The target is archease from Rhabdothermincola, or possibly one domain of it.

Target sequence: MNGNDRGPSSPPAGHRVVPHTADVIIEAWAPTKGQCLEHAVLALVESFVESDPGVEPDAVVAIPFTIDARTDDDQVVALLEEVIYVVETKAVVPIGVQLTVDAEGVAGTFDTVAAEAVELVGAVPKGVSRHGLEFRLRDRDGWWCRALVDV

The starting binder is a 94-residue helical miniprotein: SRAAELMIRSFLEFQERRGGAAARDFLHLRARHARRLLREFPEFADRDELLRRIDVLESGRFGSPEDQARRFAAMERIFAILRAEAAELRERRR

Co-folded model of the target and the binder:
Amino acid sequence: MNGNDRGPSSPPAGHRVVPHTADVIIEAWAPTKGQCLEHAVLALVESFVESDPGVEPDAVVAIPFTIDARTDDDQVVALLEEVIYVVETKAVVPIGVQLTVDAEGVAGTFDTVAAEAVELVGAVPKGVSRHGLEFRLRDRDGWWCRALVDV
Amino acid sequence: SRAAELMIRSFLEFQERRGGAAARDFLHLRARHARRLLREFPEFADRDELLRRIDVLESGRFGSPEDQARRFAAMERIFAILRAEAAELRERRR
């Protein structure tokens, strides 16, 4: 966990890629679980894709997804693995995501563009490590996610 | 082949950096993704044989790092075939 966030008890949603010597670490935070998951997806994509690709709106293709995992940790891992699947097998990159969380799991849509329409700034991840994985409601009502991404 | 040799070396370096457990987790992820791709495209020829090969590669006993690297390289080659065929099938469906 990065140093104590000093924002209010309900900080704004956000994400980042944490600078690291050899491995990629992503972090995401938001007031709700669903928003935190959305930001985790964006952080993963930002680790290997240019942050602001400038893509024409009509080049965006929506791809639906469902995640049947039940625990918080399994849901975030499965969601991030779904991003890897879509990138690897459909030659697209998610640049946006909308999802909902309910008792049955996580479901939503990736807003994708063709991989050749964006600049890759890193390697496509091999996977997401469960070692040191955090996905939990943090002190003072915010959701927090931290994951090591294998590259 | 040369491509296979480079892939094996790359996987050995990954195992050294991240450890054998992480390497096995990646092999399992690729297997799950390969099987999913086979389910999405019932048109694949040789589906039963490819599924059998995926099972053999995934179920192998824990062995040396070289054994795991060879399994990874074989799995990636299957995945590359599936990815290429899936791209062609998507194109035909349009």

The site on the target has two parts. A helical face presents Glu81, Glu82, Ile84, Tyr85, Glu88, Thr89 and Lys90. Beside it, strands carry Lys126, Gly127 and Leu148 to Asp150, bordered by loop residues Ala22, Asp23, Ser129 and Val151.

All structures and binding effects described here are inferred by computation, not observed. Each candidate is compared with the parent sequence, meaning the best design so far, and every change is made in the binder.

## Candidate 1: F79Y

Phe79, in binder helix 4, rests against target Glu88 and Thr89. Adding a hydroxyl with F79Y is computed to be unfavorable. Tyr79 hydrogen-bonds to Glu88 and keeps Thr89, but binder Arg83 loses its salt bridge to Glu88, and binder Phe14 and His33 lose contact with target Lys126 and Ile84, respectively. In this setting, the new bond may not repay the disturbance around it.

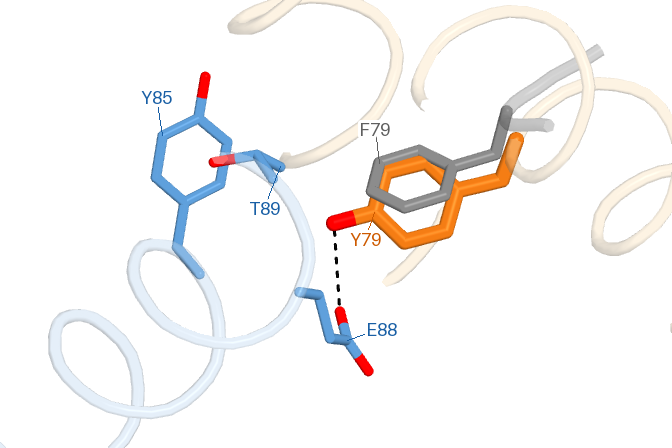
F79Y near target Tyr85, Glu88 and Thr89, with the old side chain gray, the new one orange and target residues blue. Dashes in these pictures mark polar contacts in a single prediction; the text counts only contacts that most of the models share.

## Candidate 2: R30N, R32N and H33M

In binder helix 2, Arg30 and Arg32 form salt bridges with target Glu88 and Glu81, while His33 lies against Ile84 and Tyr85. Together, R30N, R32N and H33M are computed to be strongly unfavorable. The binder can no longer be placed reliably. Removing two positive charges opposite an acidic face is a plausible cause, though the three effects cannot be separated.

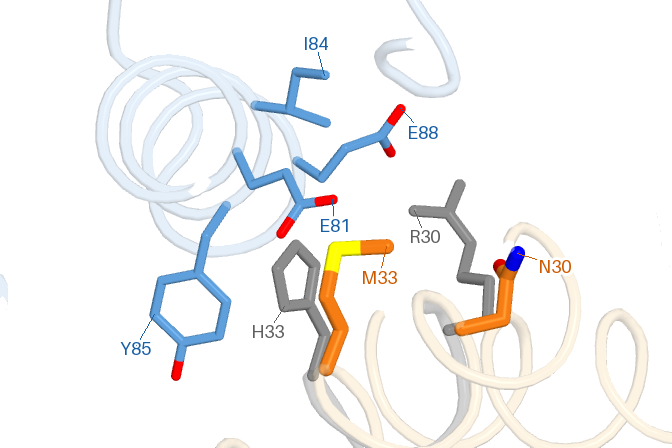
H33M and R30N with target Glu81, Ile84, Tyr85 and Glu88.

## Candidate 3: R30Q, H33Y and D55A

R30Q replaces the partner of target Glu88, H33Y enlarges the ring on Ile84 and Tyr85, and D55A alters a helix 3 residue with no lasting target contact. The combination is computed to be highly unfavorable, and no dependable binding arrangement emerges. Both this candidate and the previous one replace Arg30 and His33, which casts suspicion on those positions without isolating either.

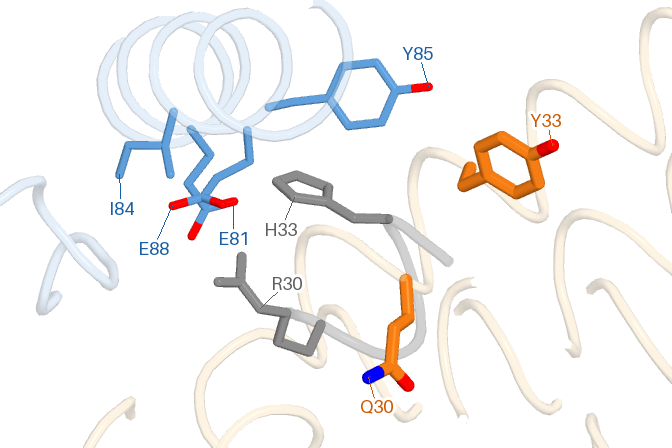
H33Y and R30Q with target Glu81, Ile84, Tyr85 and Glu88.

## Candidate 4: F26K

Phe26, in binder helix 2, leans on target Lys126. F26K is computed to be neutral. Lys26 keeps that contact, reaches Asp150 and hydrogen-bonds to the backbone of Val151. Meanwhile, binder Phe14 leaves Lys126 and Asp150, and binder Arg17 loses its salt bridge to Asp23. Gains and losses seem to cancel, suggesting that position 26 does not need a ring.

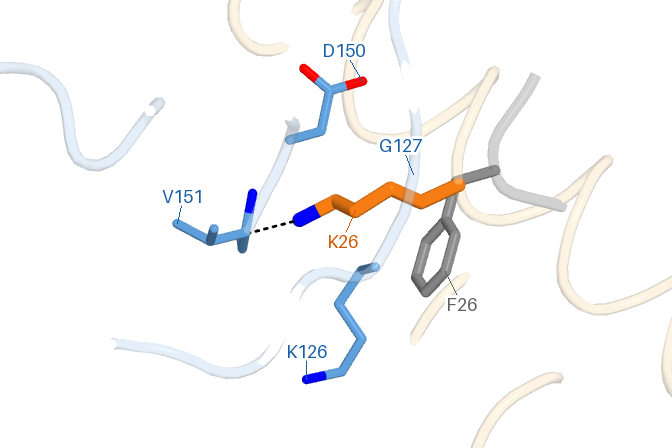
F26K with target Lys126, Gly127, Asp150 and Val151.

## Candidate 5: H33F

Binder His33 sits on target Ile84 and Tyr85. Changing it alone, with H33F, is computed to be favorable. Phe33 touches the same two residues, so the gain probably comes from the quality of the packing: a nonpolar ring suits this hydrophobic patch and costs less to pull out of water than histidine. H33F joins the parent sequence.

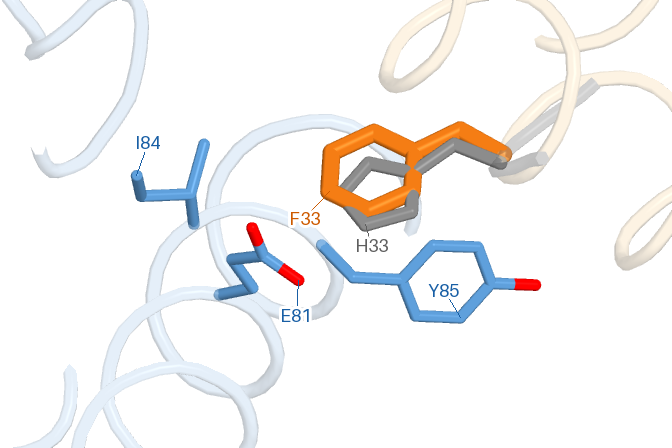
H33F with target Glu81, Ile84 and Tyr85.

## Candidate 6: D25E

Asp25 lies in binder helix 2 but makes no consistent contact with the target. Lengthening it with D25E is computed to be neutral. Glu25 also stays clear of the target and carries the same charge, so little effect would be expected. The parent sequence is unchanged.

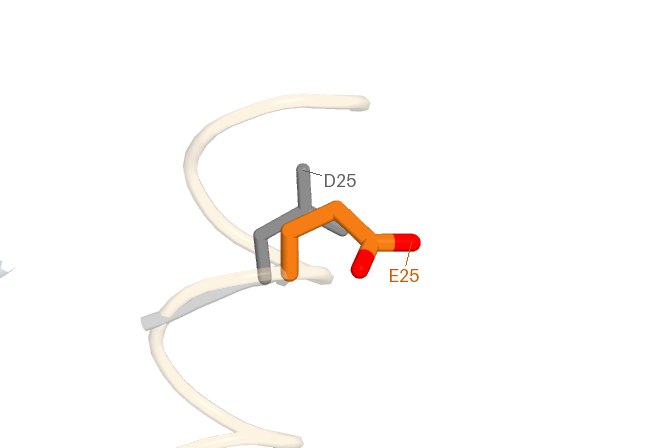
D25E, with no target residue close enough to be drawn.

## Candidate 7: F33Y

F33Y adds a hydroxyl to the binder ring that covers target Ile84 and Tyr85. The effect is computed to be unfavorable. Tyr33 keeps both contacts and even gains a hydrogen bond to the backbone of Glu81. Burying a polar group may cost more than that bond returns, which would also explain why phenylalanine outperforms histidine here.

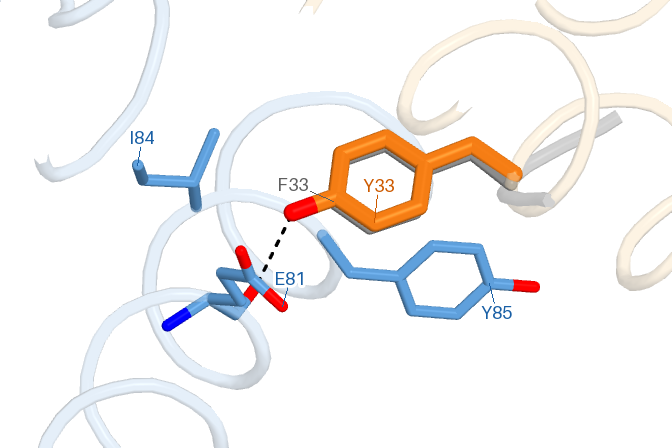
F33Y with target Glu81, Ile84 and Tyr85.

## Candidate 8: E40R

Glu40, in binder helix 2, lies along target Tyr85 and hydrogen-bonds to it. Reversing its charge with E40R is computed to be strongly unfavorable, leaving the binder's position uncertain. Arginine cannot accept a hydrogen bond from the tyrosine hydroxyl as a carboxylate can, and it may be repelled by nearby target Lys90. An acidic target face does not necessarily welcome positive charge everywhere.

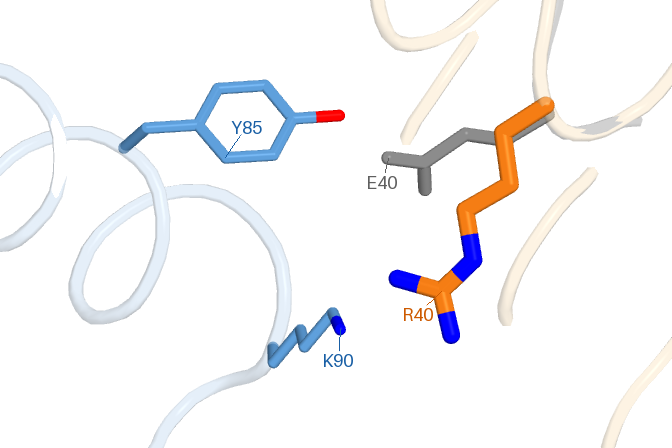
E40R, laid onto the parent's pose, with target Tyr85 and Lys90.

## Candidate 9: R30Y

Binder Arg30 pairs with target Glu88, and R30Y now alters it alone. This candidate is computed to be highly unfavorable. Tyr30 hydrogen-bonds to Glu88 and to the backbone of Lys126, while binder Phe14 loses touch with Lys126. Neutral hydrogen bonds apparently cannot replace the charge pair, a reading consistent with the earlier candidates carrying asparagine or glutamine here.

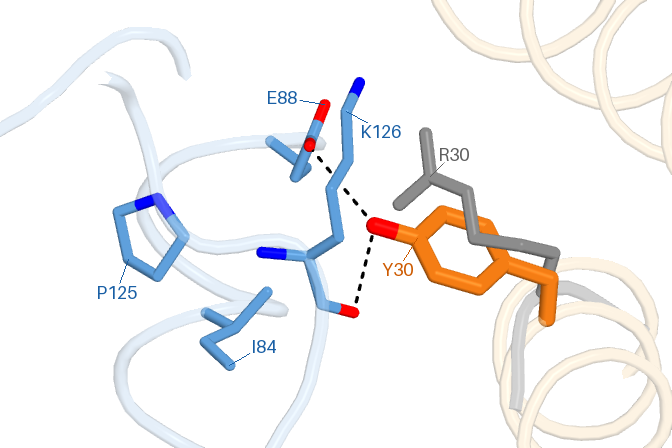
R30Y with target Ile84, Glu88, Pro125 and Lys126.

## Candidate 10: F14L

Phe14, in binder helix 1, contacts target Lys126 and Asp150. For F14L, the outcome is computed to be neutral. Leu14 retains Asp150, and binder Met7 takes up contact with Lys126, perhaps compensating for the smaller side chain. The Arg17 hydrogen bond to the target Val151 backbone and the Arg83 salt bridge to target Glu88 both disappear, so neither seems essential. Phe14 stays.

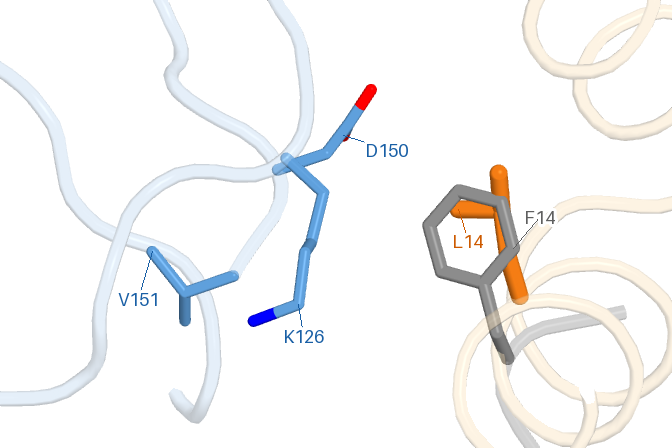
F14L with target Lys126, Asp150 and Val151.

## Candidate 11: R83E

Arg83, in binder helix 4, forms a salt bridge with target Glu88 and rests on Thr89. The charge reversal R83E is computed to be strongly unfavorable. Glu83 only grazes those residues, and binder Phe14 and Arg17 also lose contacts. Since the previous candidate sheds the salt bridge without penalty, the likelier causes are repulsion from Glu88 and the loss of packing on Thr89.

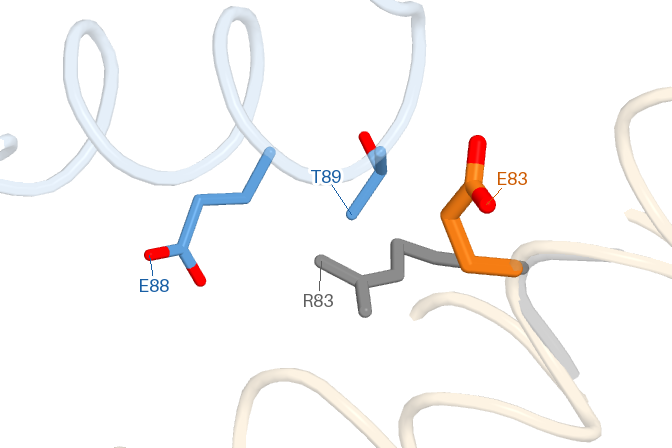
R83E with target Glu88 and Thr89.

## Candidate 12: L29R, R36E and F79W

Binder Leu29 touches target Glu81, Arg36 pairs with Glu82 and lies on Tyr85, and Phe79 covers Glu88 and Thr89. As a group, L29R, R36E and F79W are computed to be highly unfavorable. The binder shifts on the target: Arg29 pairs with Asp102, Trp79 just brushes Gln98, and Glu36 finds no stable partner. Binder Arg32 also loses Glu81. Repulsion between Glu36 and target Glu82 could contribute, as could the added bulk at 29 and 79, but no single change can be blamed.

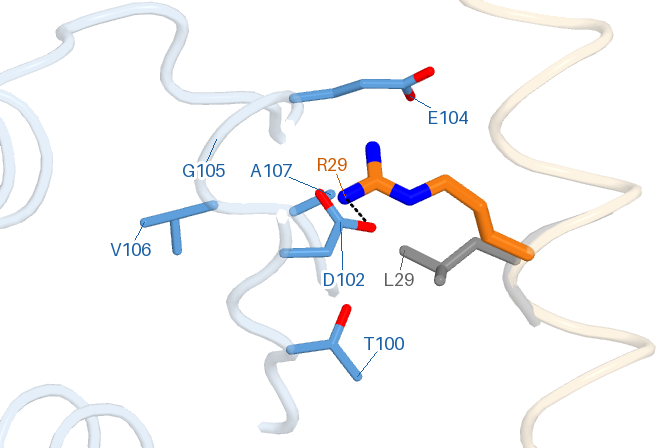
L29R, with the old binder laid onto the new pose, near target Thr100, Asp102 and Glu104 to Ala107.

## Candidate 13: F26L

F26L puts a smaller, branched side chain where binder Phe26 meets target Lys126. It is computed to be strongly favorable. Leu26 touches both Lys126 and Asp150. Binder Arg30 now lies against Lys126 and hydrogen-bonds to its backbone, and Arg18 reaches target Leu148. These gains come despite the loss of the Phe14 contact with Lys126, the Arg17 bond to Val151 and the Arg83 salt bridge.

Leucine may let the binder settle better against the strands. Lysine also reaches Asp150 without a net benefit, so compact, uncharged packing probably matters more than that contact alone. F26L is carried forward with H33F.

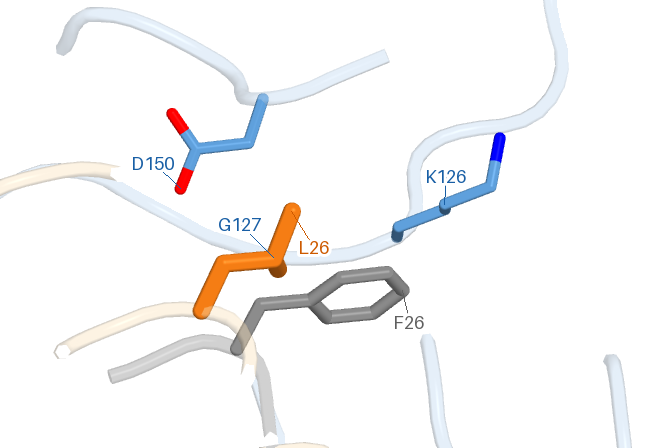
F26L with target Lys126, Gly127 and Asp150.

## Candidate 14: R90E

Arg90, in binder helix 4, hydrogen-bonds to the backbone of target Thr89 and lies against Lys90 despite their like charges. Making it acidic with R90E is computed to be highly unfavorable, and the modelled complex loses any reliable arrangement. Pairing with the lysine might look attractive, but this spot is at the end of a target helix, where exposed backbone carbonyls could repel a carboxylate.

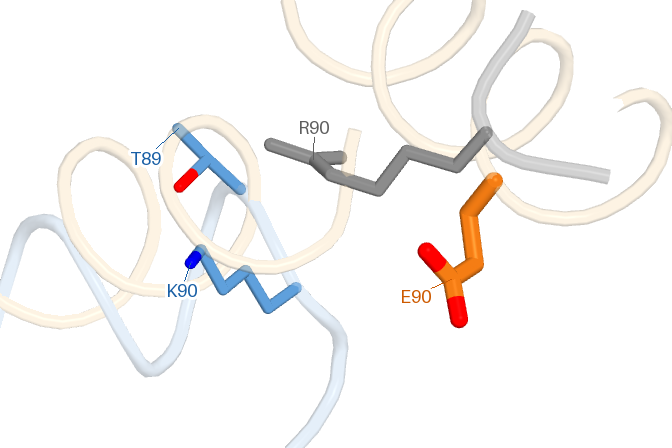
R90E, laid onto the parent's pose, with target Thr89 and Lys90.

## Candidate 15: L6E, L29T and F79Y

Binder Leu6, in helix 1, has no regular target contact, Leu29 touches Glu81, and Phe79 rests on Glu88 and Thr89. Combining L6E, L29T and F79Y is computed to be favorable. Glu6 remains away from the target, and Thr29 lightly touches Glu81, Lys126 and Gly127. Tyr79 hydrogen-bonds to Glu88 while keeping both packing contacts, and binder Leu37 gains Tyr85.

F79Y alone was unfavorable in the starting design. It may fit better now that Arg83 no longer pairs with Glu88, or the other changes may supply the gain. All three enter the parent sequence, with the credit unresolved.

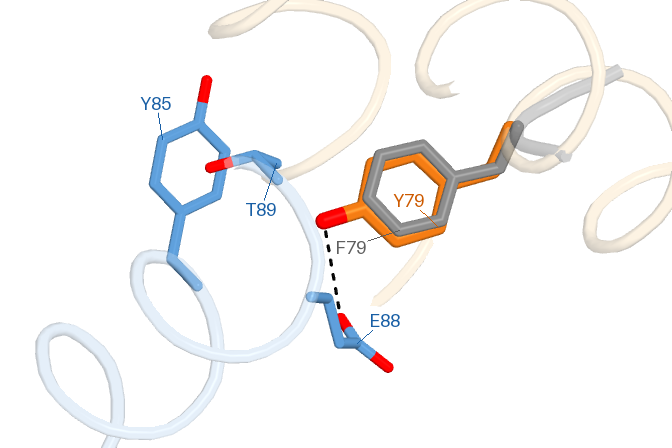
F79Y with target Tyr85, Glu88 and Thr89.

## Candidate 16: T29A

Binder Thr29 makes only glancing contact with target Glu81, Lys126 and Gly127. Trimming it with T29A is computed to be strongly unfavorable. Ala29 still skims Glu81 and Gly127, but binder Leu26 loses Lys126, and Arg18 abandons Ser129 and Asp150 for Asp23. The local contacts hardly explain so large an effect. Threonine, like the earlier leucine, may provide enough bulk to keep the binder aligned on the strands.

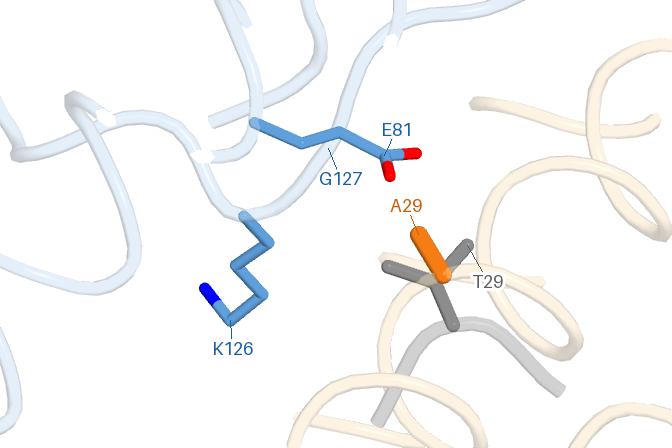
T29A with target Glu81, Lys126 and Gly127.

## Candidate 17: R90Y

R90Y places a ring where binder Arg90 bonds to the target Thr89 backbone and touches Lys90. The exchange is computed to be neutral, and Arg90 is retained. Tyr90 lies against both residues without the hydrogen bond, while binder Glu40 loses its packing on Tyr85. Neither positive charge nor that bond seems required at 90, suggesting that glutamate suffers from its negative charge or poorer packing.

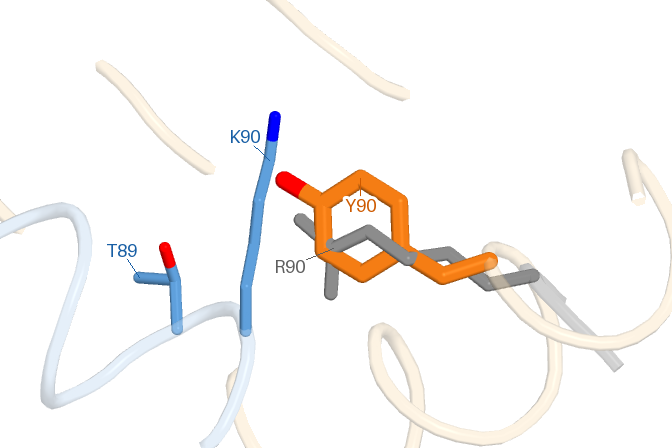
R90Y with target Thr89 and Lys90.

## Candidate 18: R18Y, E40D and R83Y

Binder Arg18, in helix 1, hydrogen-bonds to target Ser129, pairs with Asp150 and touches Leu148. Glu40 bonds to Tyr85, and Arg83 lies on Glu88 and Thr89. The set R18Y, E40D and R83Y is computed to be highly unfavorable. Tyr18 contacts Asp23, His131 and Leu148 but makes neither polar link, and the shorter Asp40 scarcely reaches Tyr85. Tyr83 keeps Thr89 and bonds to the Glu88 backbone, while binder Leu37 and Tyr79 both lose Thr89. Both parts of the site are disturbed, and the cost cannot be assigned to one change.

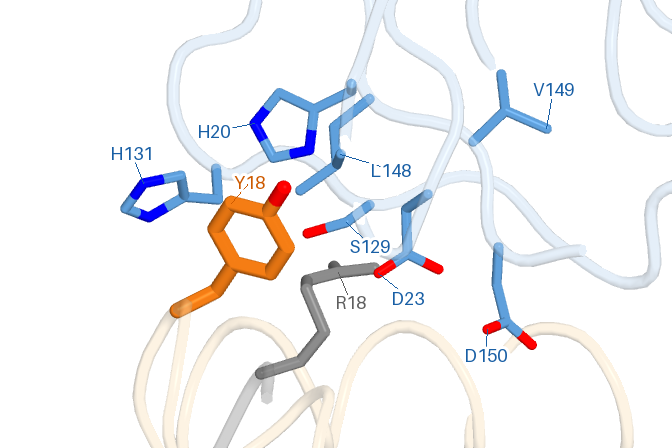
R18Y with target His20, Asp23, Ser129, His131 and Leu148 to Asp150.

## The resulting design

The best design is candidate 15, carrying L6E, F26L, L29T, H33F and F79Y. It is computed to be far more favorable than the start, and its interface is predicted with confidence.

Final sequence: SRAAEEMIRSFLEFQERRGGAAARDLLHTRARFARRLLREFPEFADRDELLRRIDVLESGRFGSPEDQARRFAAMERIYAILRAEAAELRERRR

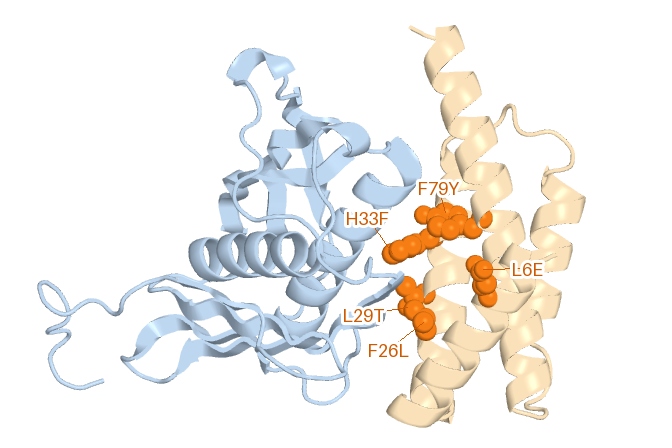
The final complex, with the target pale blue, the binder pale orange and side chains that differ from the start as orange spheres.

## What this target wants

The predictions favor nonpolar packing surrounded by well-placed charges. The clearest gains come from leucine at binder position 26, against target Lys126 and Asp150, and phenylalanine at 33, over Ile84 and Tyr85. They also favor keeping arginine at 30 for target Glu88, glutamate at 40 for Tyr85, and more bulk than alanine at 29.

Binder Arg17, Arg18, Arg32 and Arg36 pair with target Asp23, Asp150, Glu81 and Glu82, respectively, although none is tested alone. Binder Leu37, Tyr79 and Arg83 cover target Thr89, with the value of tyrosine at 79 still uncertain. There is some latitude at 14, which accepts leucine, and at 90, which accepts tyrosine.

The predictions argue against glutamate at 83 or 90, arginine at 40, a polar ring at 33 and tyrosine in place of Arg30. On this surface, an added hydrogen bond is not enough to make a change favorable, especially when it replaces a charge pair or brings a polar group onto the hydrophobic patch.